# A helical minibinder against an Asp23/Gls24 family protein

The binder covers a surface made of nonpolar helical side chains, exposed loop backbone and scattered charges. This surface belongs to an Asp23/Gls24 family envelope stress response protein from Bacillota, and the 86-residue minibinder lays two helices across it. All structures and binding effects described here are computed, and none is measured.

Target sequence: MEKELKNELGKIIIDEEVIAKIAGIAVMECYGLVGMSSRSVQDGLADLLGWDNISKGVGVEISEDKVQLDLNIIVEYGTNIHEVAHNVMERVRYTLEKNVGIEIITIDVNVRGVRVGDAN

Starting binder sequence: MSASERALDEAEQRKIDEIIDKFLTKMLIALAREYNIIKKEVEERDENDEDARFLKRILKMLQMEINAVQRMLRALDELKRRRRRQ

In the starting model, binder helix 1 crosses target Val18, Lys21, Ile22 and Ile25, continuing to Asn99, Val100 and the N-terminal loop around Ile12. Helix 2 returns alongside it, hydrogen-bonding to that loop and forming salt bridges with target Asp15, Lys21 and Asp52. Each variant is made from, and compared with, the incumbent, meaning the best design so far.

## The N-terminal loop and the target helices

Should Y35E/K80L be adopted, the target is predicted to be held far more weakly. In the incumbent, binder Tyr35 (helix 1) rests against target Ile12 and hydrogen-bonds to the backbone of Leu9 and Lys11, while binder Lys80 (helix 2) lies near the like-charged target Lys21. The variant cannot be placed reliably. Losing the aromatic ring plausibly outweighs any relief from repulsion, although the two effects are not separated.

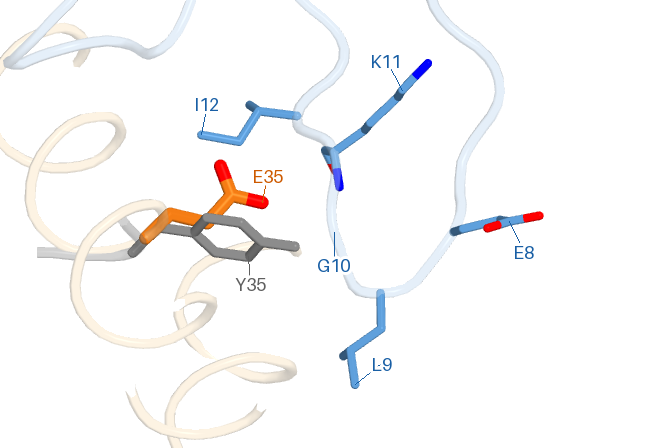
Y35E laid onto the earlier design's pose, with the old side chain gray, the new one orange and target Glu8 to Ile12 blue. Throughout, dashed lines are the polar contacts of just the one model drawn; the text follows the consensus of the predictions, so the two can differ.

Swapping in Y35H/R84N is expected to leave a far weaker binder. Histidine keeps a ring at binder position 35 but lacks the reach of the tyrosine hydroxyl, and asparagine cannot reproduce the salt bridge from binder Arg84, late in helix 2, to target Asp52. No dependable pose emerges, and either loss could be responsible.

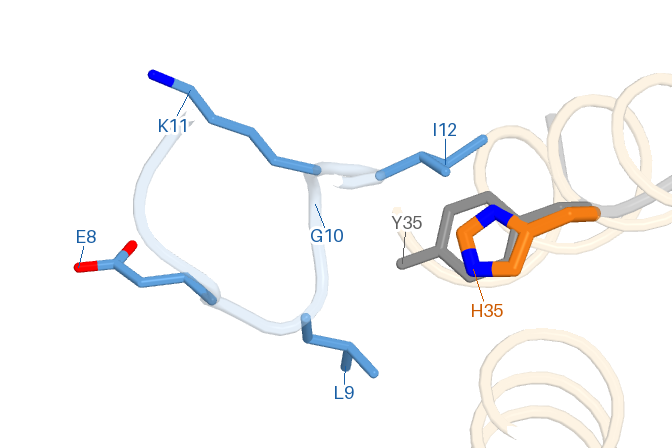
Y35H laid onto the earlier pose, beside target Leu9, Lys11 and Ile12.

Given I29T/R84Q, predicted binding drops sharply. Binder Ile29, in helix 1, sits among target Ile22, Ile25 and Thr95, a largely nonpolar patch that probably suits the smaller, polar threonine poorly. The charge at binder position 84 is removed as well, and the complex is too uncertain to apportion the cost.

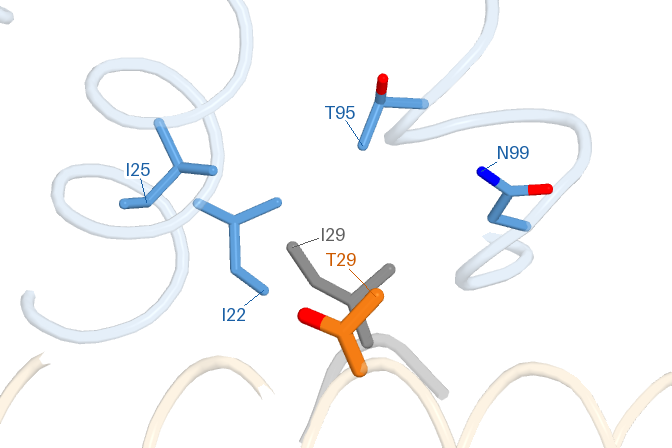
I29T superposed on the earlier pose, with target Ile22, Ile25, Thr95 and Asn99.

For R33Y/L59M, the model expects binding to rise, and this variant becomes the incumbent. Binder Tyr33, in helix 1, keeps both the packing and the backbone-to-backbone hydrogen bond that arginine makes with target Asn99. In helix 2, binder Leu59 touches target Leu9, whereas Met59 has no persistent partner. The ring may offer Asn99 a firmer surface, but the contacts do not explain the gain or assign it to either substitution.

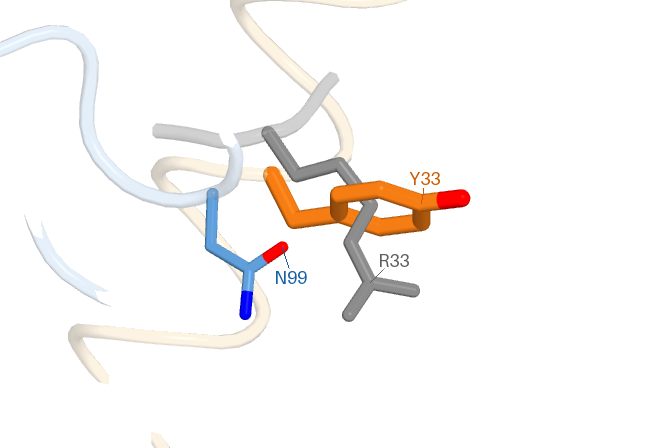
R33Y beside target Asn99.

With K39S/K80A, the binder likely ranks far below the new incumbent. Binder Lys39, in helix 1, lies against target Gly10, and the short serine loses this contact. Binder Ala80 removes the like charge near target Lys21 without gaining an interaction. The loop contact may therefore matter more than the repulsion, though such modest changes account only partly for so large a decline.

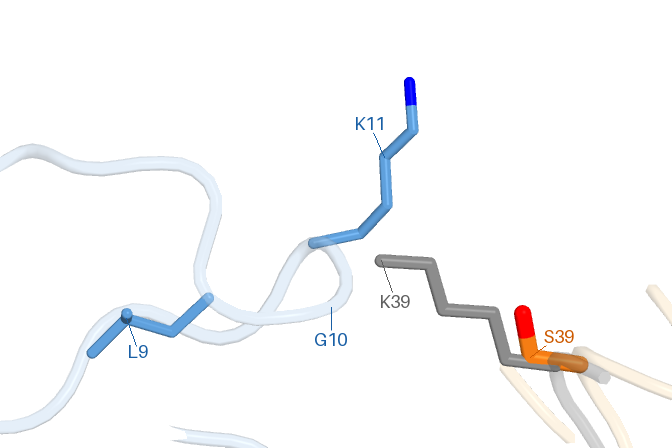
K39S with target Leu9, Gly10 and Lys11.

## The helix around target Lys21 and the neighbouring loops

Should D21Y/T25V be adopted, the modelled hold on the target weakens. In helix 1, binder Asp21 forms a salt bridge with target Lys21, which tyrosine replaces with packing alone. Binder Val25 meets target Lys21, Ile22 and Ile25 just as threonine does. Elsewhere, binder Lys26 and Leu28 lose touch with target Ile25 and Val18, respectively, suggesting that a small shift of the helix compounds the missing charge pair.

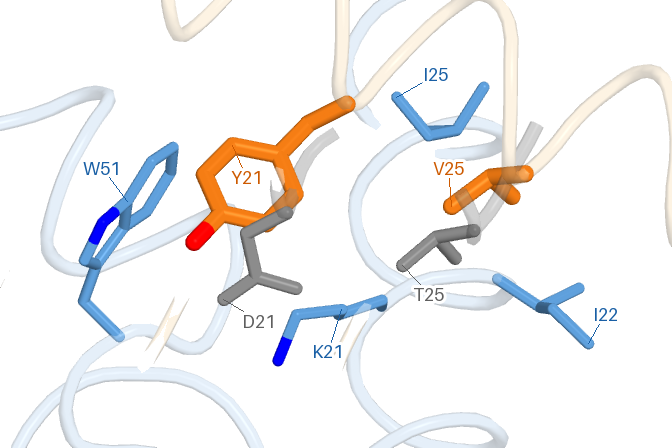
D21Y/T25V with target Lys21, Ile22, Ile25 and Trp51.

Introducing R14N/Y35L leaves a much weaker predicted binder. Binder Arg14, early in helix 1, has no lasting contact with the target, whereas Tyr35 leans on target Ile12. The variant has no well-defined placement. Position 35 is the likelier cause, which would mean that hydrophobicity alone cannot replace the shape and hydroxyl of tyrosine.

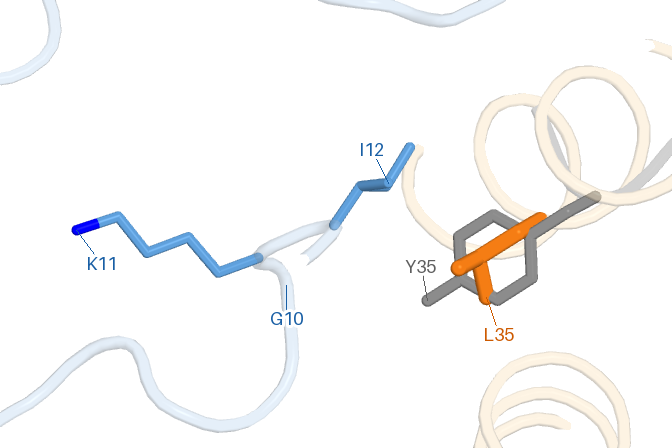
Y35L with target Gly10, Lys11 and Ile12.

Given D21W/K22L, computed binding drops steeply. Binder Trp21 spreads over target Lys21, Ile25, Trp51 and Ile54, and its neighbour Leu22 adds target Trp51 to the Ile25 contact made by lysine. The like-charge approach of binder Lys80 to target Lys21 also disappears. The evident cost is the salt bridge from binder Asp21, so broader packing seems a poor exchange for that charge pair.

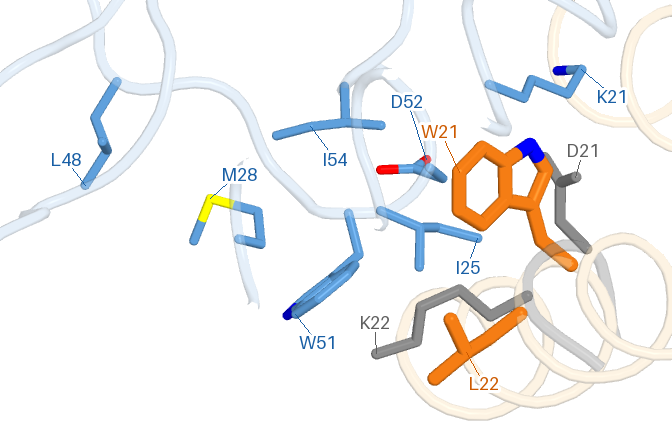
D21W/K22L with target residues including Lys21, Ile25, Trp51 and Ile54.

## Exposed target backbone and adjacent packing

For N36Q/Q63R, the model expects a large fall in binding. Binder Asn36 (helix 1) hydrogen-bonds to the backbone of target Asn99 and Val100, and binder Gln63 (helix 2) to that of target Lys11. Such bonds depend closely on distance and direction, so an extra methylene at 36 or a long, charged arginine at 63 could disrupt them. The variant yields no trustworthy pose in which to check this.

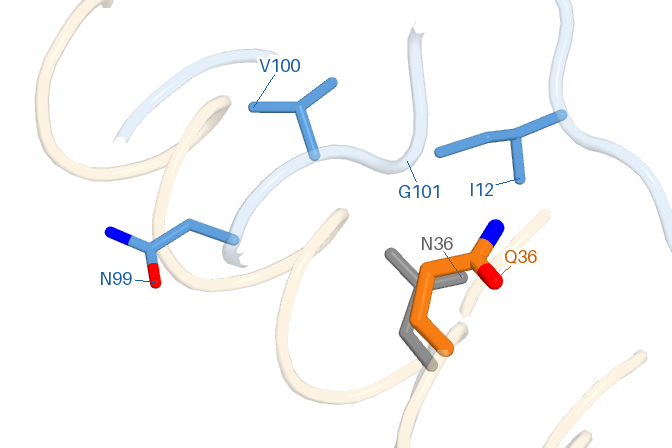
N36Q laid onto the earlier pose, near target Ile12, Asn99, Val100 and Gly101.

With Q63L/L73F, the variant is predicted to rank below the incumbent as a binder. Binder Leu63 trades the hydrogen bond to target Lys11 for nonpolar contact with Ile12. Further along helix 2, Phe73 meets target Val18 and Lys21, as leucine does. Binder Lys26 and Leu28 lose their target contacts, perhaps because the larger ring or the missing hydrogen bond alters how the helices sit.

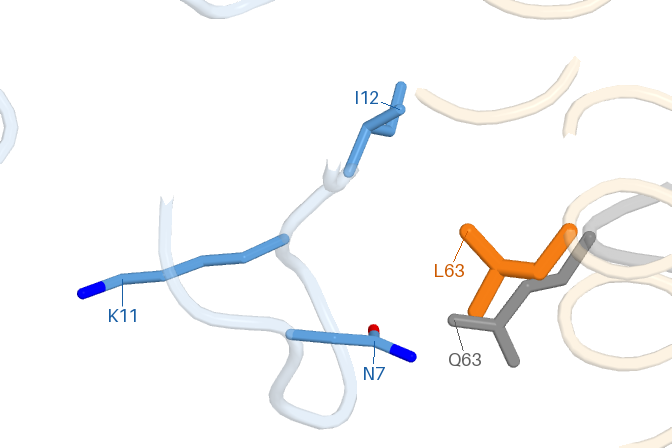
Q63L with target Asn7, Lys11 and Ile12.

Should Y35R/M59L be adopted, the target is expected to be held far less tightly. M59L restores the starting residue where methionine makes no stable contact, while Y35R puts a flexible cation in place of the ring against target Ile12. The binding mode becomes uncertain. Because the starting design tolerates Leu59, the loss of binder Tyr35 is the more plausible cause.

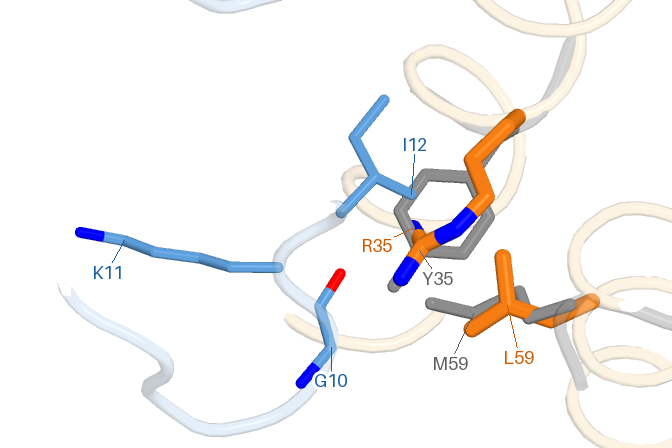
Y35R/M59L superposed on the earlier pose, with target Gly10, Lys11 and Ile12.

Swapping in Y33V/N36Y gives a far weaker binder in the prediction, with no settled pose. Valine could in principle keep the backbone hydrogen bond from binder position 33 to target Asn99, but it offers less surface and favors helices less. Tyrosine at binder position 36 is probably too large for the site where asparagine bonds to the target backbone.

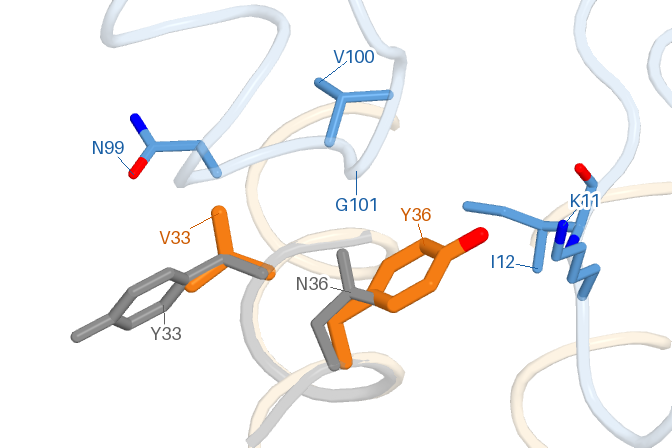
Y33V/N36Y laid onto the earlier pose, near target Ile12, Asn99 and Val100.

Given E18G/N36Y, modelled binding drops heavily. Binder Glu18, in helix 1, lies against target Trp51 and Asp52; glycine removes that side chain and may loosen the helix. The variant again cannot be positioned with confidence. A similar result with a different partner substitution points to N36Y, without isolating it.

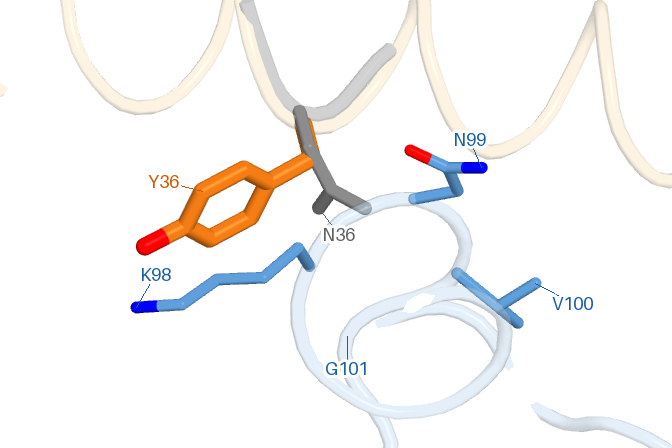
N36Y superposed on the earlier pose, with target Lys98 to Gly101.

For I29Q/Q63V, the model expects binding to fall substantially. Glutamine brings a polar amide to where binder Ile29 meets target Ile22 and Thr95, and valine cannot supply the side-chain hydrogen bond from binder Gln63 to target Lys11. Both sites appear to receive unsuitable chemistry, although the new contacts cannot be assigned reliably.

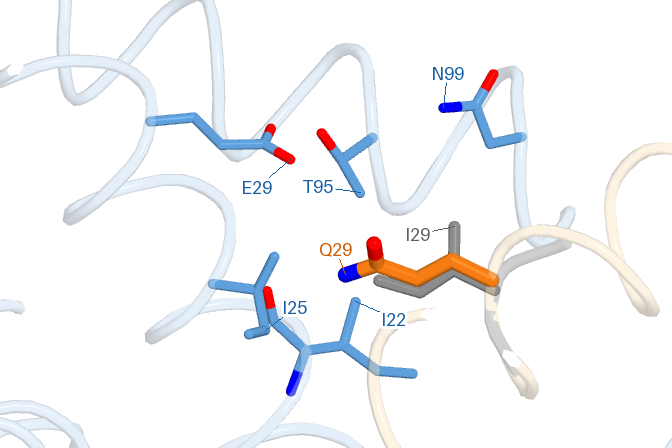
I29Q laid onto the earlier pose, with target residues including Ile22, Ile25 and Thr95.

With T25S/N36R, the binder is expected to rank far below the incumbent, and its placement is unresolved. Serine lacks the methyl group of binder Thr25, which nestles among target Lys21, Ile22 and Ile25. Arginine can donate hydrogen bonds but, like glutamine and tyrosine, is probably too long to reproduce those of binder Asn36.

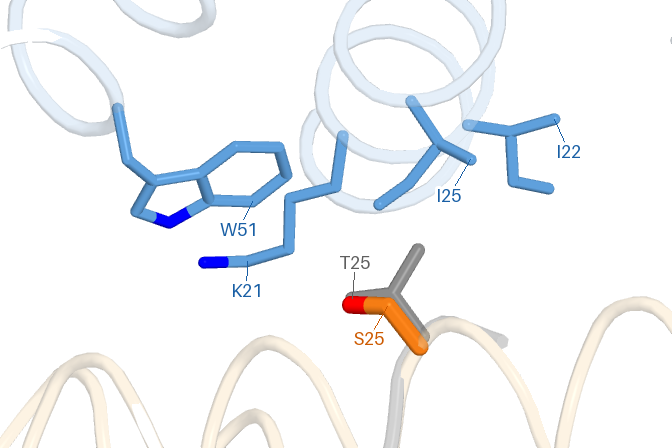
T25S superposed on the earlier pose, with target Lys21, Ile22, Ile25 and Trp51.

## The rim from target Trp51 to Ile54

Should E18D/F54R be adopted, the target is predicted to be held about equally tightly, and the incumbent stays. Binder Asp18 retains the contact with target Trp51, but packing against Asp52 gives way to a close approach of like charges. Binder position 54, in helix 2, makes no consistent target contact as phenylalanine or arginine. Both sites seem tolerant, unless their effects cancel.

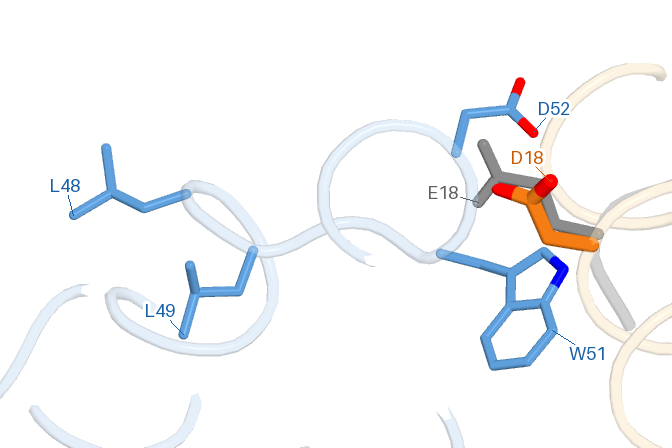
E18D with target Leu48, Leu49, Trp51 and Asp52.

Swapping in K22I/R57A yields a stronger predicted binder, which becomes the incumbent. Binder Lys22 touches target Ile25, whereas the new isoleucine meets target Ile54. Binder position 57, in helix 2, has no regular target partner before or after. Binder Glu18, Asp21 and Thr25 now also engage target Ile54, suggesting that this loop settles against a more hydrophobic helix 1. The Asp21 salt bridge survives here, unlike in D21W/K22L. Alanine at 57 may also contribute by stabilizing its helix.

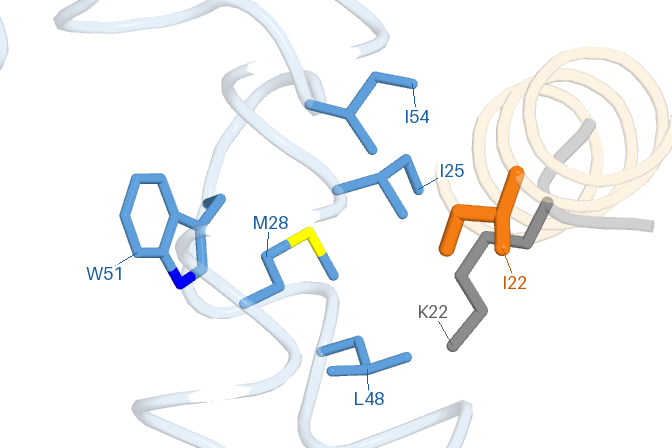
K22I with target Ile25, Met28, Leu48, Trp51 and Ile54.

Given E18N/K60R, computed binding stays roughly level, and neither substitution is carried forward. In the incumbent, binder Glu18 rests on target Asn53 and hydrogen-bonds to the backbone of Ile54. Binder Asn18 instead bonds to the backbone of target Trp51 and lies against Ile54, apparently an even exchange. Neither lysine nor arginine at binder position 60, in helix 2, engages the target steadily.

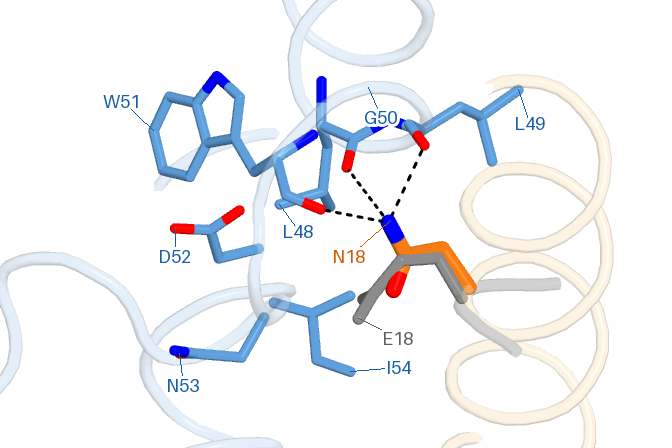
E18N with target Leu48 to Ile54.

## The interface as a whole

The best design carries K22I/R33Y/R57A/L59M. It is predicted to bind far better than the starting design, and its interface is modelled with confidence.

Final binder sequence: MSASERALDEAEQRKIDEIIDIFLTKMLIALAYEYNIIKKEVEERDENDEDARFLKAIMKMLQMEINAVQRMLRALDELKRRRRRQ

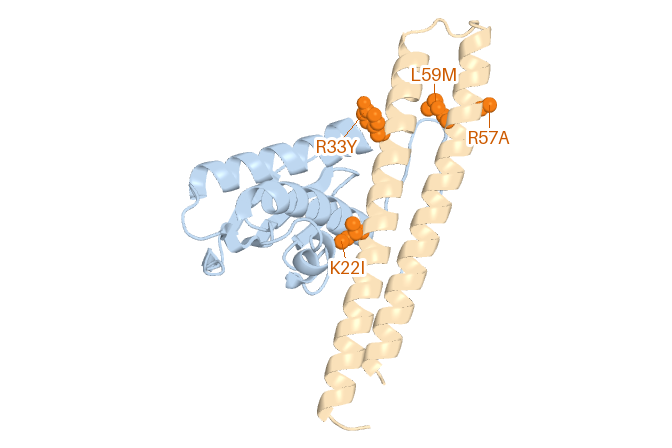
The final complex, with the target pale blue, the binder pale orange and side chains that differ from the start as orange spheres.

Because substitutions come in pairs, preferences at single positions remain inferences. At the target's exposed backbone, the predictions favor side chains of specific reach: binder Tyr35, Lys39 and Gln63 along the N-terminal loop, and the short amide of Asn36 at target Asn99 and Val100. Every variant that replaces Tyr35 or Asn36 ranks far lower.

Across the helical face, they favor acidic binder Asp21 opposite target Lys21, branched Thr25 and nonpolar Ile29. The improved designs add tyrosine at binder position 33 beside target Asn99, and then isoleucine at 22 against target Ile54. Binder Leu28, Ala32, Ile66 and Leu73 supply further packing, Gln70 bonds to the target backbone, and Arg74 and Asp77 form salt bridges, although of these only Leu73 is varied. Binder position 18 appears to accept several polar side chains.

The predictions argue against polar residues at binder position 29, longer side chains at 36, and giving up a salt bridge or a hydrogen bond to the target backbone merely to add hydrophobic contact.